# Mutations in a minibinder against a Chroococcales mobilization protein

A methionine near the target's C-terminus lay at one end of a leucine-rich surface, which the first and fourth helices of a 92-residue minibinder covered. The target was a mobilization protein from Chroococcales, or possibly one domain of it. All structures were modeled, and every effect on binding is a prediction rather than a measurement.

Target sequence: MIKKDKSSTKKTEIVIVRVTLQEKKRLNQKALRGGTNVSEWIRRTALDKELPTPKSDRQLYANLLLIYDSLKTLRLQVKDESEEAYKNLDLIQSLLKTMIQRFLNH

Starting binder: MPRLSEEDTRRIMVQMFRAFVRLLRRFLDPEGAELVDRIGRKFIRLIRSGNYDDIDEDELEEVLDGVDAEKRELFKQFFRHMLAVLLEVRRR

Predicted complex (target, then binder):
């Protein structure tokens, strides 16, 4: 395992990213506000942050929210039903919250 | 970091689908309730084995014809979204 010591580790590799002119201006502004150059700002931000949620992960989260919306509507439709119906709705809601929380906490 | 794994998703979805079946059967006559219990057991076996493509939505939709129209679409949509979660987590 390579020990990460920024003061002792030489940067020898290059990654090339094409950007639009407007994106370049925004990156320069962000680096300036951070007191660094664009290359260092990008490196620190990308390495120190989790990547944006992949497209498949965004779809999974959207589907979980759709279940949640359906559950809210179902609860309104069964509001005068038995205590047993509400018990099952509460269990479903609890299980759904568990999945959402685990999704958000990774 | 604990991620929402496919196995964790299957386990949670089995419990959620069982509760869904118990809820749904209360809106059906005894014959419909028996049918949804049988279909529910079949779907739970398919979820546990990862055979999501073998889950036939039309079987559940036929049972839903016994539910009044306002609730029918809600139950149908709820099931479709649960199935979509299973299919999506498999792709990860």
């Amino acid at each position: 395992m390579i020990k990460k010591d920024k003061s002792s580790t030489k940067k020898t590799e290059i990654v090339i990213v094409r950007v639009t002119l407007q994106e370049k201006k925004r990156l320069n502004q962000k680096a300036l506000r951070g007191g660094t150059n664009v290359s260092e700002w990008i490196r620190r931000t990308a390495l120190d942050k989790e990547l944006p949620t992949p497209k498949s992960d965004r779809q999974l989260y959207a589907n979980l929210l759709l279940i949640y919306d359906s559950l809210k509507t179902l609860r309104l439709q069964v509001k005068d039903e038995s205590e047993e119906a509400y018990k099952n709705l509460d269990l479903i809601q609890s299980l759904l919250k568990t999945m959402i929380q685990r999704f958000l906490n990774h | 970091m604990p991620r929402l794994s496919e196995e964790d998703t299957r386990r949670i979805m089995v419990q959620m689908f069982r509760a869904f079946v118990r809820l749904l059967r209360r809106f059906l006559d005894p014959e419909g309730a028996e049918l949804v219990d049988r279909i529910g057991r079949k779907f739970i076996r398919l979820i546990r084995s990862g055979n999501y493509d073998d889950i036939d939505e039309d079987e559940l939709e036929e049972v839903l014809d016994g539910v009044d129209a306002e609730k029918r679409e809600l139950f149908k949509q709820f099931f479709r979204h649960m199935l979509a979660v299973l299919l999506e987590v498999r792709r990860r």

Each variant was compared with the parent sequence, the best design up to that point. Mutations always refer to the binder.

## K71R/E88K

In helix 4, binder Lys71 touched target Gln77, and Glu88 lay against target Ser56, Gln59 and Leu60. The predicted verdict was a large loss. No reliable complex emerged. Charge reversal at 88 was the more drastic change, but neither mutation was isolated.

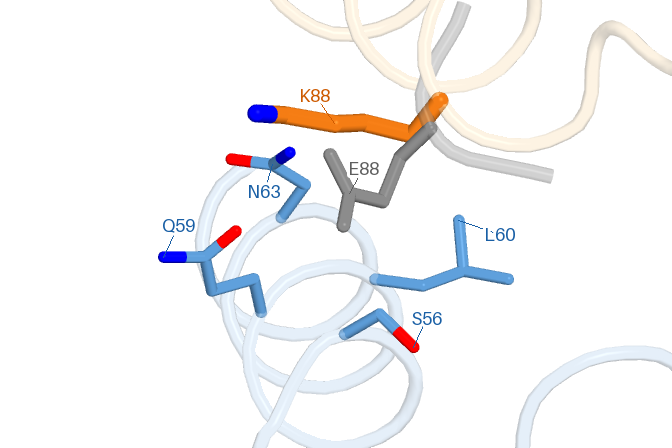
E88K near target Ser56, Gln59, Leu60 and Asn63, with the old side chain gray, the new one orange and target residues blue. Throughout, dashed lines are the polar contacts of just the one model drawn; the text follows the consensus of the predictions, so the two can differ.

## L23M/F75H

Binder Leu23 rested on target Ala85 and Leu89, and Phe75 on target Leu74. The modeled interface became less stable. Both replacements kept those partners, although binder Arg26 lost its hydrogen bond to target Ser82. Polar histidine may have suited the leucine less well than phenylalanine did.

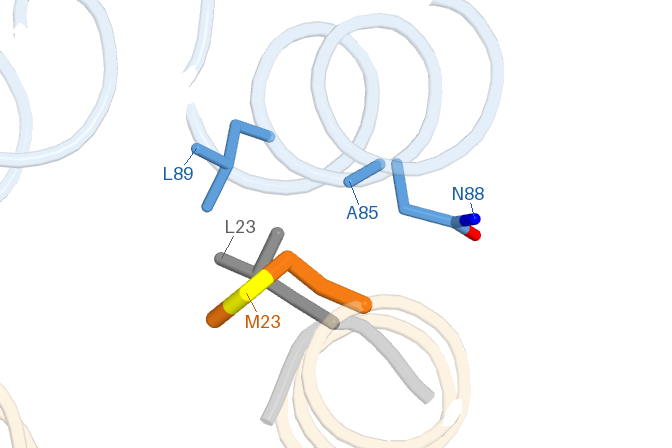
L23M near target Ala85, Asn88 and Leu89.

## D8Y/F75N

Binder Asp8 formed a salt bridge with target Arg102, while Phe75 covered target Leu74. These mutations were predicted to hurt binding badly. The binder's placement became uncertain. Losing the charge may have mattered, as may a second polar substitution at 75.

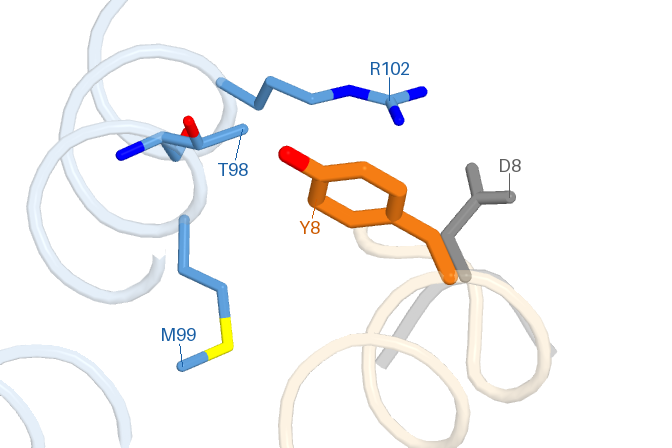
D8Y overlaid on the parent's pose, near target Thr98, Met99 and Arg102.

## A19Y/L74H

Binder Ala19 touched target Asn88, Leu91 and Ile92, and binder Leu74 met target Thr73, Leu74 and Gln77. In short, binding was likely unchanged in the model. Tyrosine traded target Asn88 for Leu95, and histidine kept all three partners, suggesting that both sites could accommodate a ring.

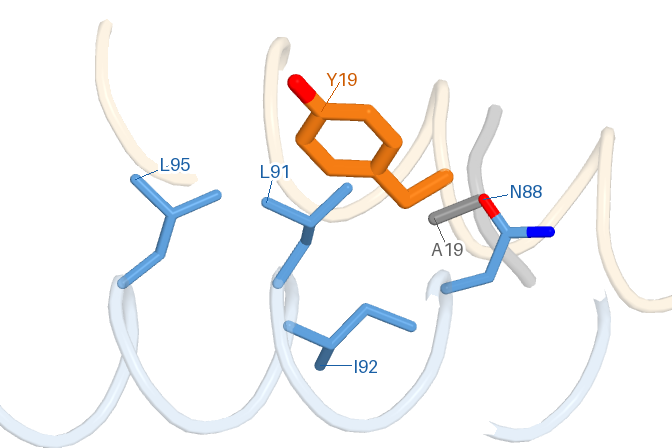
A19Y near target Asn88, Leu91, Ile92 and Leu95.

## L4Y/F20Y

Binder Leu4, in the N-terminal loop, contacted target Met99, while Phe20 only grazed target Ile92. The variant was predicted to bind less strongly than the parent sequence. Tyr4 left the methionine for target Leu60 and Arg102, and Tyr20 remained marginal. The added hydroxyls may have been unwelcome in nonpolar surroundings.

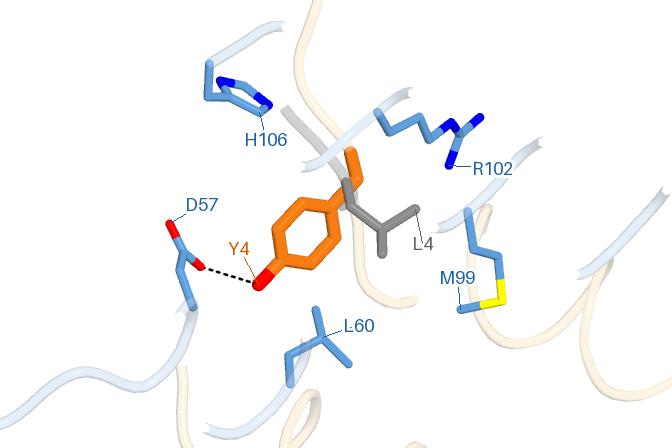
L4Y near target Asp57, Leu60, Met99, Arg102 and His106.

## R3M/A84V

Binder Arg3 and Ala84 only brushed target Arg102 and Asn63, respectively. The computed verdict was neutral. Met3 reached target Asp57, Phe103 and His106, while Val84 stayed peripheral, so extra contact brought no evident benefit.

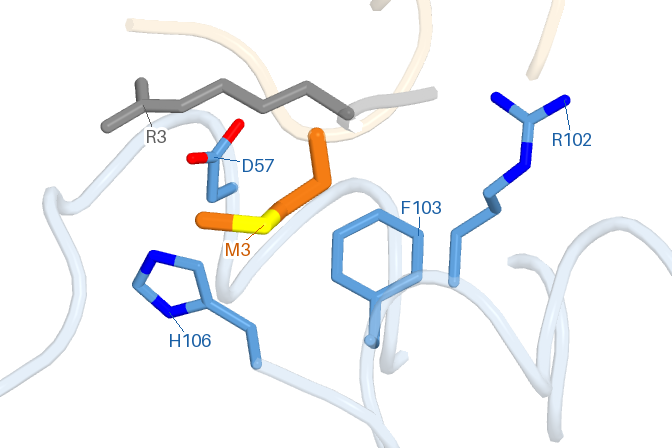
R3M near target Asp57, Arg102, Phe103 and His106.

## A84G/E88A

Binder Ala84 skimmed target Asn63, and Glu88 lay against target Ser56, Gln59 and Leu60. The modeled interface became more stable, and this variant became the parent sequence. Ala88 retained target Gln59 and Leu60, Gly84 stayed marginal, and binder Met82 gained target Ile67. Smaller side chains may have let helix 4 settle better. Together with the lysine variant, this hinted that long, charged residues suited position 88 poorly.

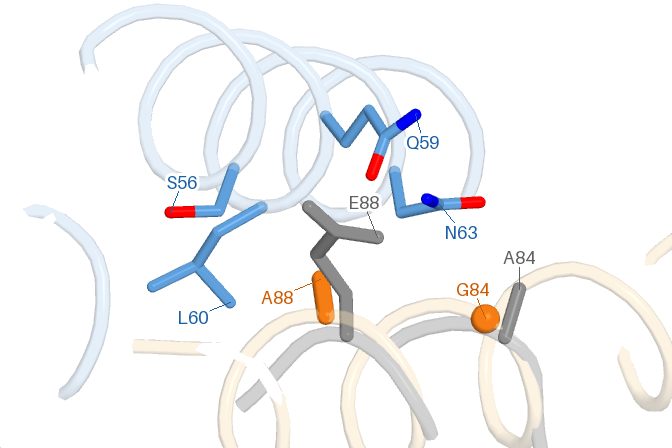
E88A and A84G near target Ser56, Gln59, Leu60 and Asn63.

## F20V/L74E

Binder Phe20 scarcely met target Ile92, whereas binder Leu74 lay on target Thr73, Leu74 and Gln77. The pair was computed to be very harmful to binding. No dependable arrangement was found. Position 74 had accepted histidine, but a carboxylate beside leucine may have been too costly to bury. Valine could also have weakened the binder's own packing.

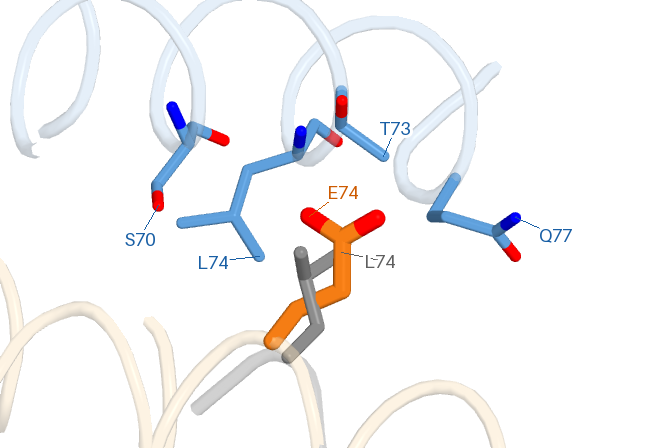
L74E overlaid on the parent's pose, near target Ser70, Thr73, Leu74 and Gln77.

## R3L/F20L

Binder Arg3 now touched target His106, and Phe20 still grazed target Ile92. In brief, no change in binding was expected. Leu3 added target Phe103 and Leu20 engaged Ile92, while the salt bridge from binder Asp8 to target Arg102 disappeared. That bridge was apparently dispensable here.

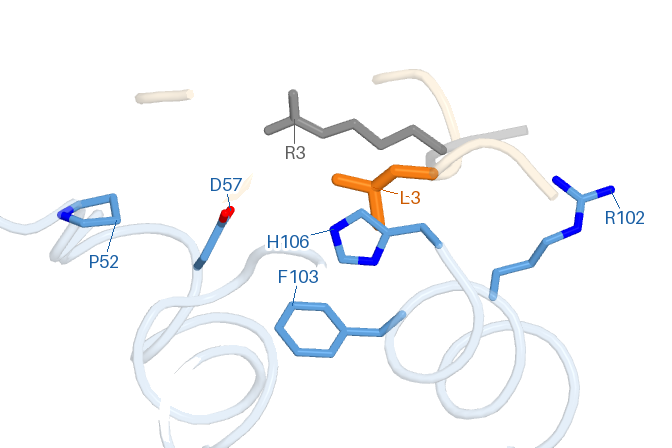
R3L near target Pro52, Asp57, Arg102, Phe103 and His106.

## R22K/F78R

Binder Arg22 lightly touched target Asn88, while Phe78 sat among target Ile67, Ser70, Leu71, Leu74 and Ile92. Predicted binding was far weaker than for the parent sequence. The complex could not be modeled with confidence. A charge in this hydrophobic hollow was a plausible cause, though Arg22 changed too.

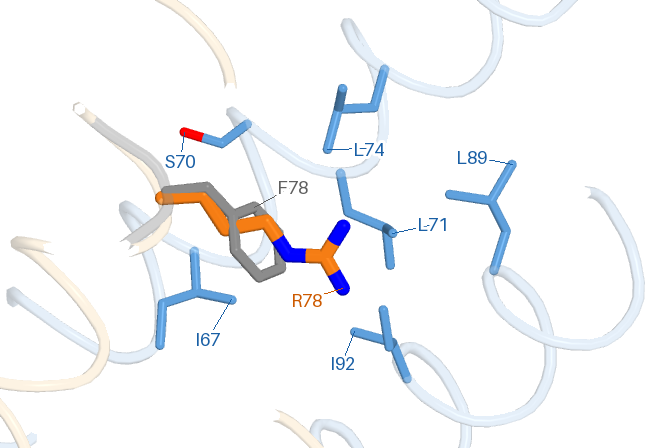
F78R overlaid on the parent's pose, near target Ile67, Ser70, Leu71, Leu74, Leu89 and Ile92.

## M16H/R22Y

Binder Met16 nestled against target Ile92, Leu95 and Leu96, and Arg22 skimmed target Asn88. The computed verdict was a heavy loss. No convincing binding mode remained. A rigid, polar ring probably fitted this aliphatic patch worse than flexible methionine, but its effect was not separable.

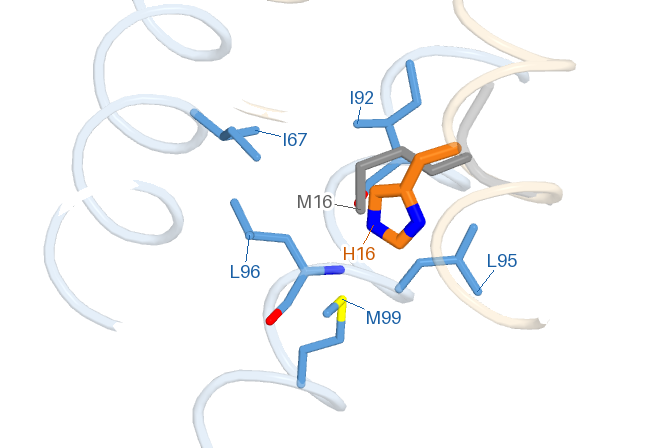
M16H overlaid on the parent's pose, near target Ile67, Ile92, Leu95, Leu96 and Met99.

## R22H/H81M

Binder Arg22 lay at the edge of target Asn88, and His81 rested on target Leu66 and Ile67. The interface was predicted to be much less stable. The binder again lacked a reliable position. Every replacement of Arg22 had accompanied a large loss, which its slight contact did not explain, though each came with a second mutation.

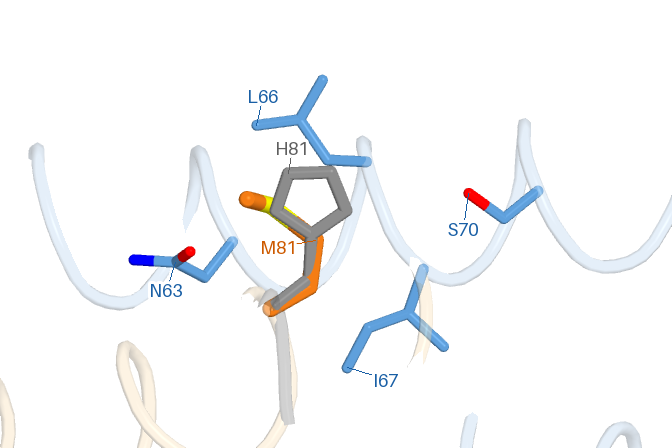
H81M overlaid on the parent's pose, near target Asn63, Leu66, Ile67 and Ser70.

## F27V/F78N

Binder Phe27 contacted target Val78 and Glu81, while Phe78 filled the hollow around target Leu71. These mutations appeared to hurt modeled binding. Both smaller side chains made only glancing contact, and binder Met16 lost target Ile92 and Leu96. Reduced hydrophobic packing probably accounted for the decline.

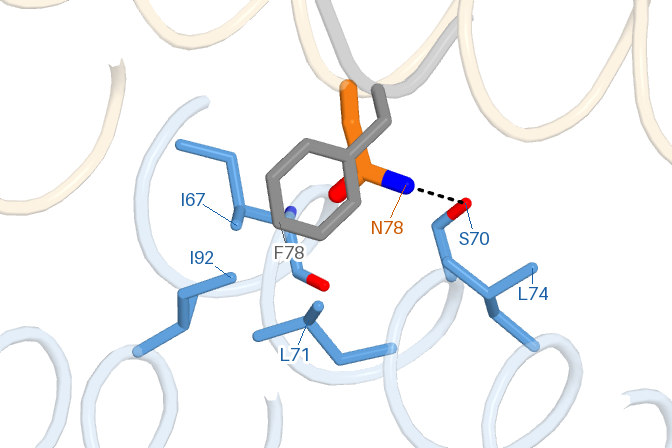
F78N near target Ile67, Ser70, Leu71, Leu74 and Ile92.

## F78I/R91Q

Binder Phe78 occupied the same hollow, and Arg91 hydrogen-bonded to target Gln59. In short, better binding was predicted, and both mutations were carried forward. Ile78 touched fewer residues, keeping target Ser70 and Leu71, and Gln91 made only faint contacts. Binder His81 gained a hydrogen bond to target Asn63. Set beside the arginine and asparagine variants, this suggested that position 78 needed nonpolar character rather than a ring, although R91Q may have contributed.

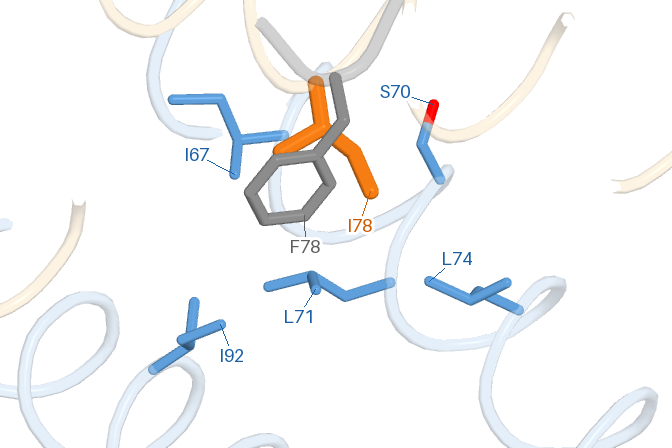
F78I near target Ile67, Ser70, Leu71, Leu74 and Ile92.

## L23A/R92Q

Binder Leu23 lay on target Ala85 and Leu89, while Arg92 touched target Pro52 and Leu60 and formed a salt bridge with Asp57. The variant was predicted to bind more strongly than the parent sequence and replaced it. Ala23 kept both partners, whereas Gln92 largely withdrew. Binder Met1 and Pro2 gained backbone hydrogen bonds to target His106, and Arg3 bonded to the backbone of target Phe103. Alanine may have allowed a closer fit than leucine or methionine, or removing Arg92 may have freed target Asp57 for Arg3.

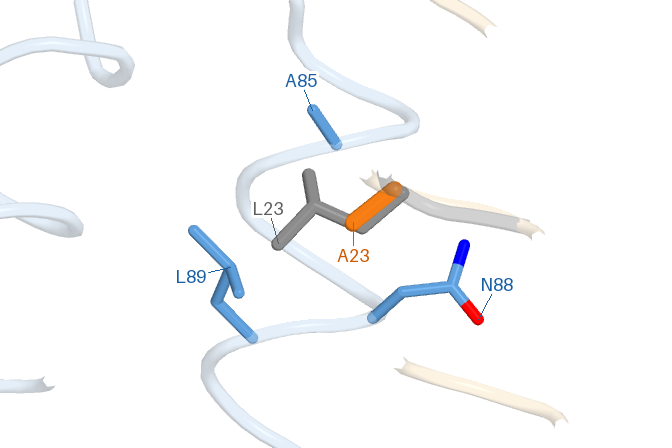
L23A near target Ala85, Asn88 and Leu89, with the previous binder overlaid on the new pose.

## R3I/H81G

Binder Arg3 paired with target Asp57, bonded to the Phe103 backbone and lay against Phe103 and His106. Binder His81 hydrogen-bonded to target Asn63 and covered Leu66 and Ile67. The predicted verdict was neutral. Ile3 kept the packing without the polar bonds, and Gly81 hardly reached the target. New contacts, including binder Leu4 with target Met99, may have compensated.

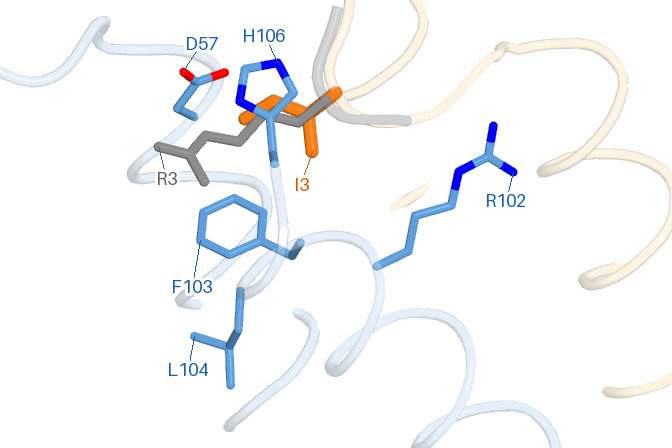
R3I near target Asp57, Arg102, Phe103, Leu104 and His106.

## D53E/E70G

Binder Asp53 had no persistent target contact, and Glu70 hydrogen-bonded to target Gln77. The modeled interface was about as stable as before. Glu53 stayed out of contact and Gly70 lost the bond, which presumably contributed little at this edge of the site.

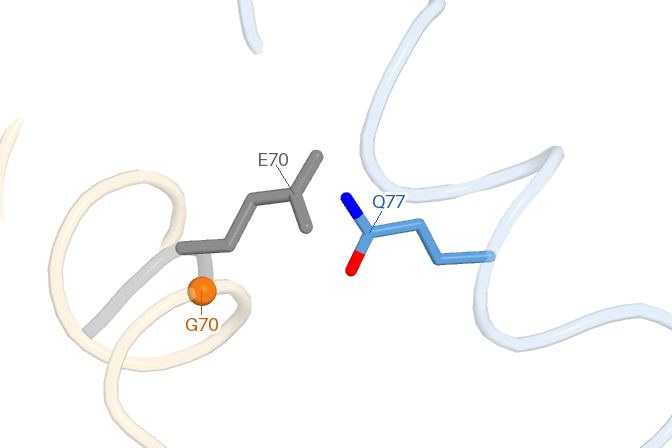
E70G near target Gln77.

## A19Q/D56E

Binder Ala19 touched target Asn88 and Ile92, while Asp56 lay off the interface. These mutations seemed not to matter for predicted binding. Gln19 added target Leu91 and Glu56 found no steady partner. As with tyrosine, position 19 apparently had room to spare.

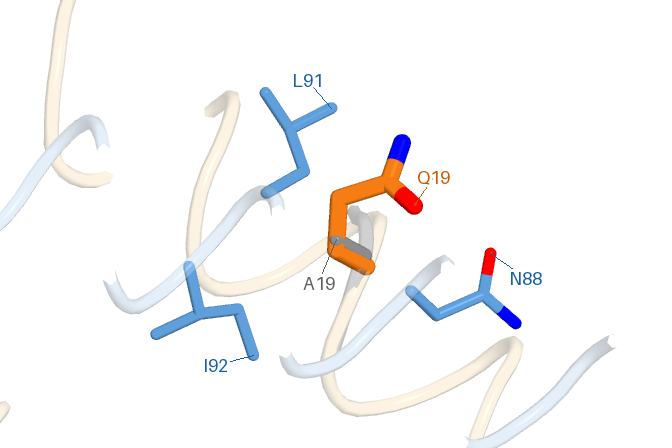
A19Q near target Asn88, Leu91 and Ile92.

## Final design and preferences of the target

The best design combined L23A/F78I/A84G/E88A/R91Q/R92Q. Its interface was modeled with confidence, and its predicted binding far exceeded that of the starting binder.

Final binder: MPRLSEEDTRRIMVQMFRAFVRALRRFLDPEGAELVDRIGRKFIRLIRSGNYDDIDEDELEEVLDGVDAEKRELFKQIFRHMLGVLLAVRQQ

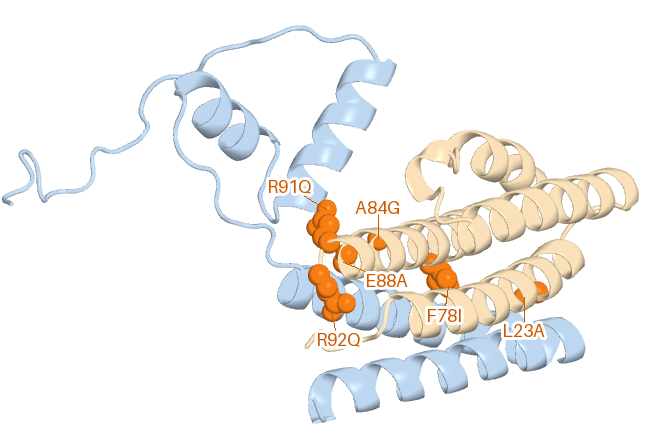
The final complex, with the target pale blue, the binder pale orange and side chains that differ from the start as orange spheres.

The predictions favored a hydrophobic core on both binder helices. In helix 1, Ile12, Met13 and Met16 covered the target patch of Ile92, Leu95, Leu96 and Met99, and Phe27 met target Val78. In helix 4, Phe75 and Ile78 covered target Leu74, with Ile78 also reaching Leu71, while Met82 and Val85 met target Ile67, Leu60 and Leu64.

Around this core, the favored design had small residues at binder positions 23, 84 and 88 and neutral glutamines at 91 and 92, and it retained Arg22. Binder positions 3 and 19 tolerated varied side chains, and individual peripheral hydrogen bonds and salt bridges appeared expendable. The models argued against polar residues at binder positions 16, 75 and 78, and against charge at 74, 78 or 88. Because mutations always came in pairs, each of these preferences remained an inference.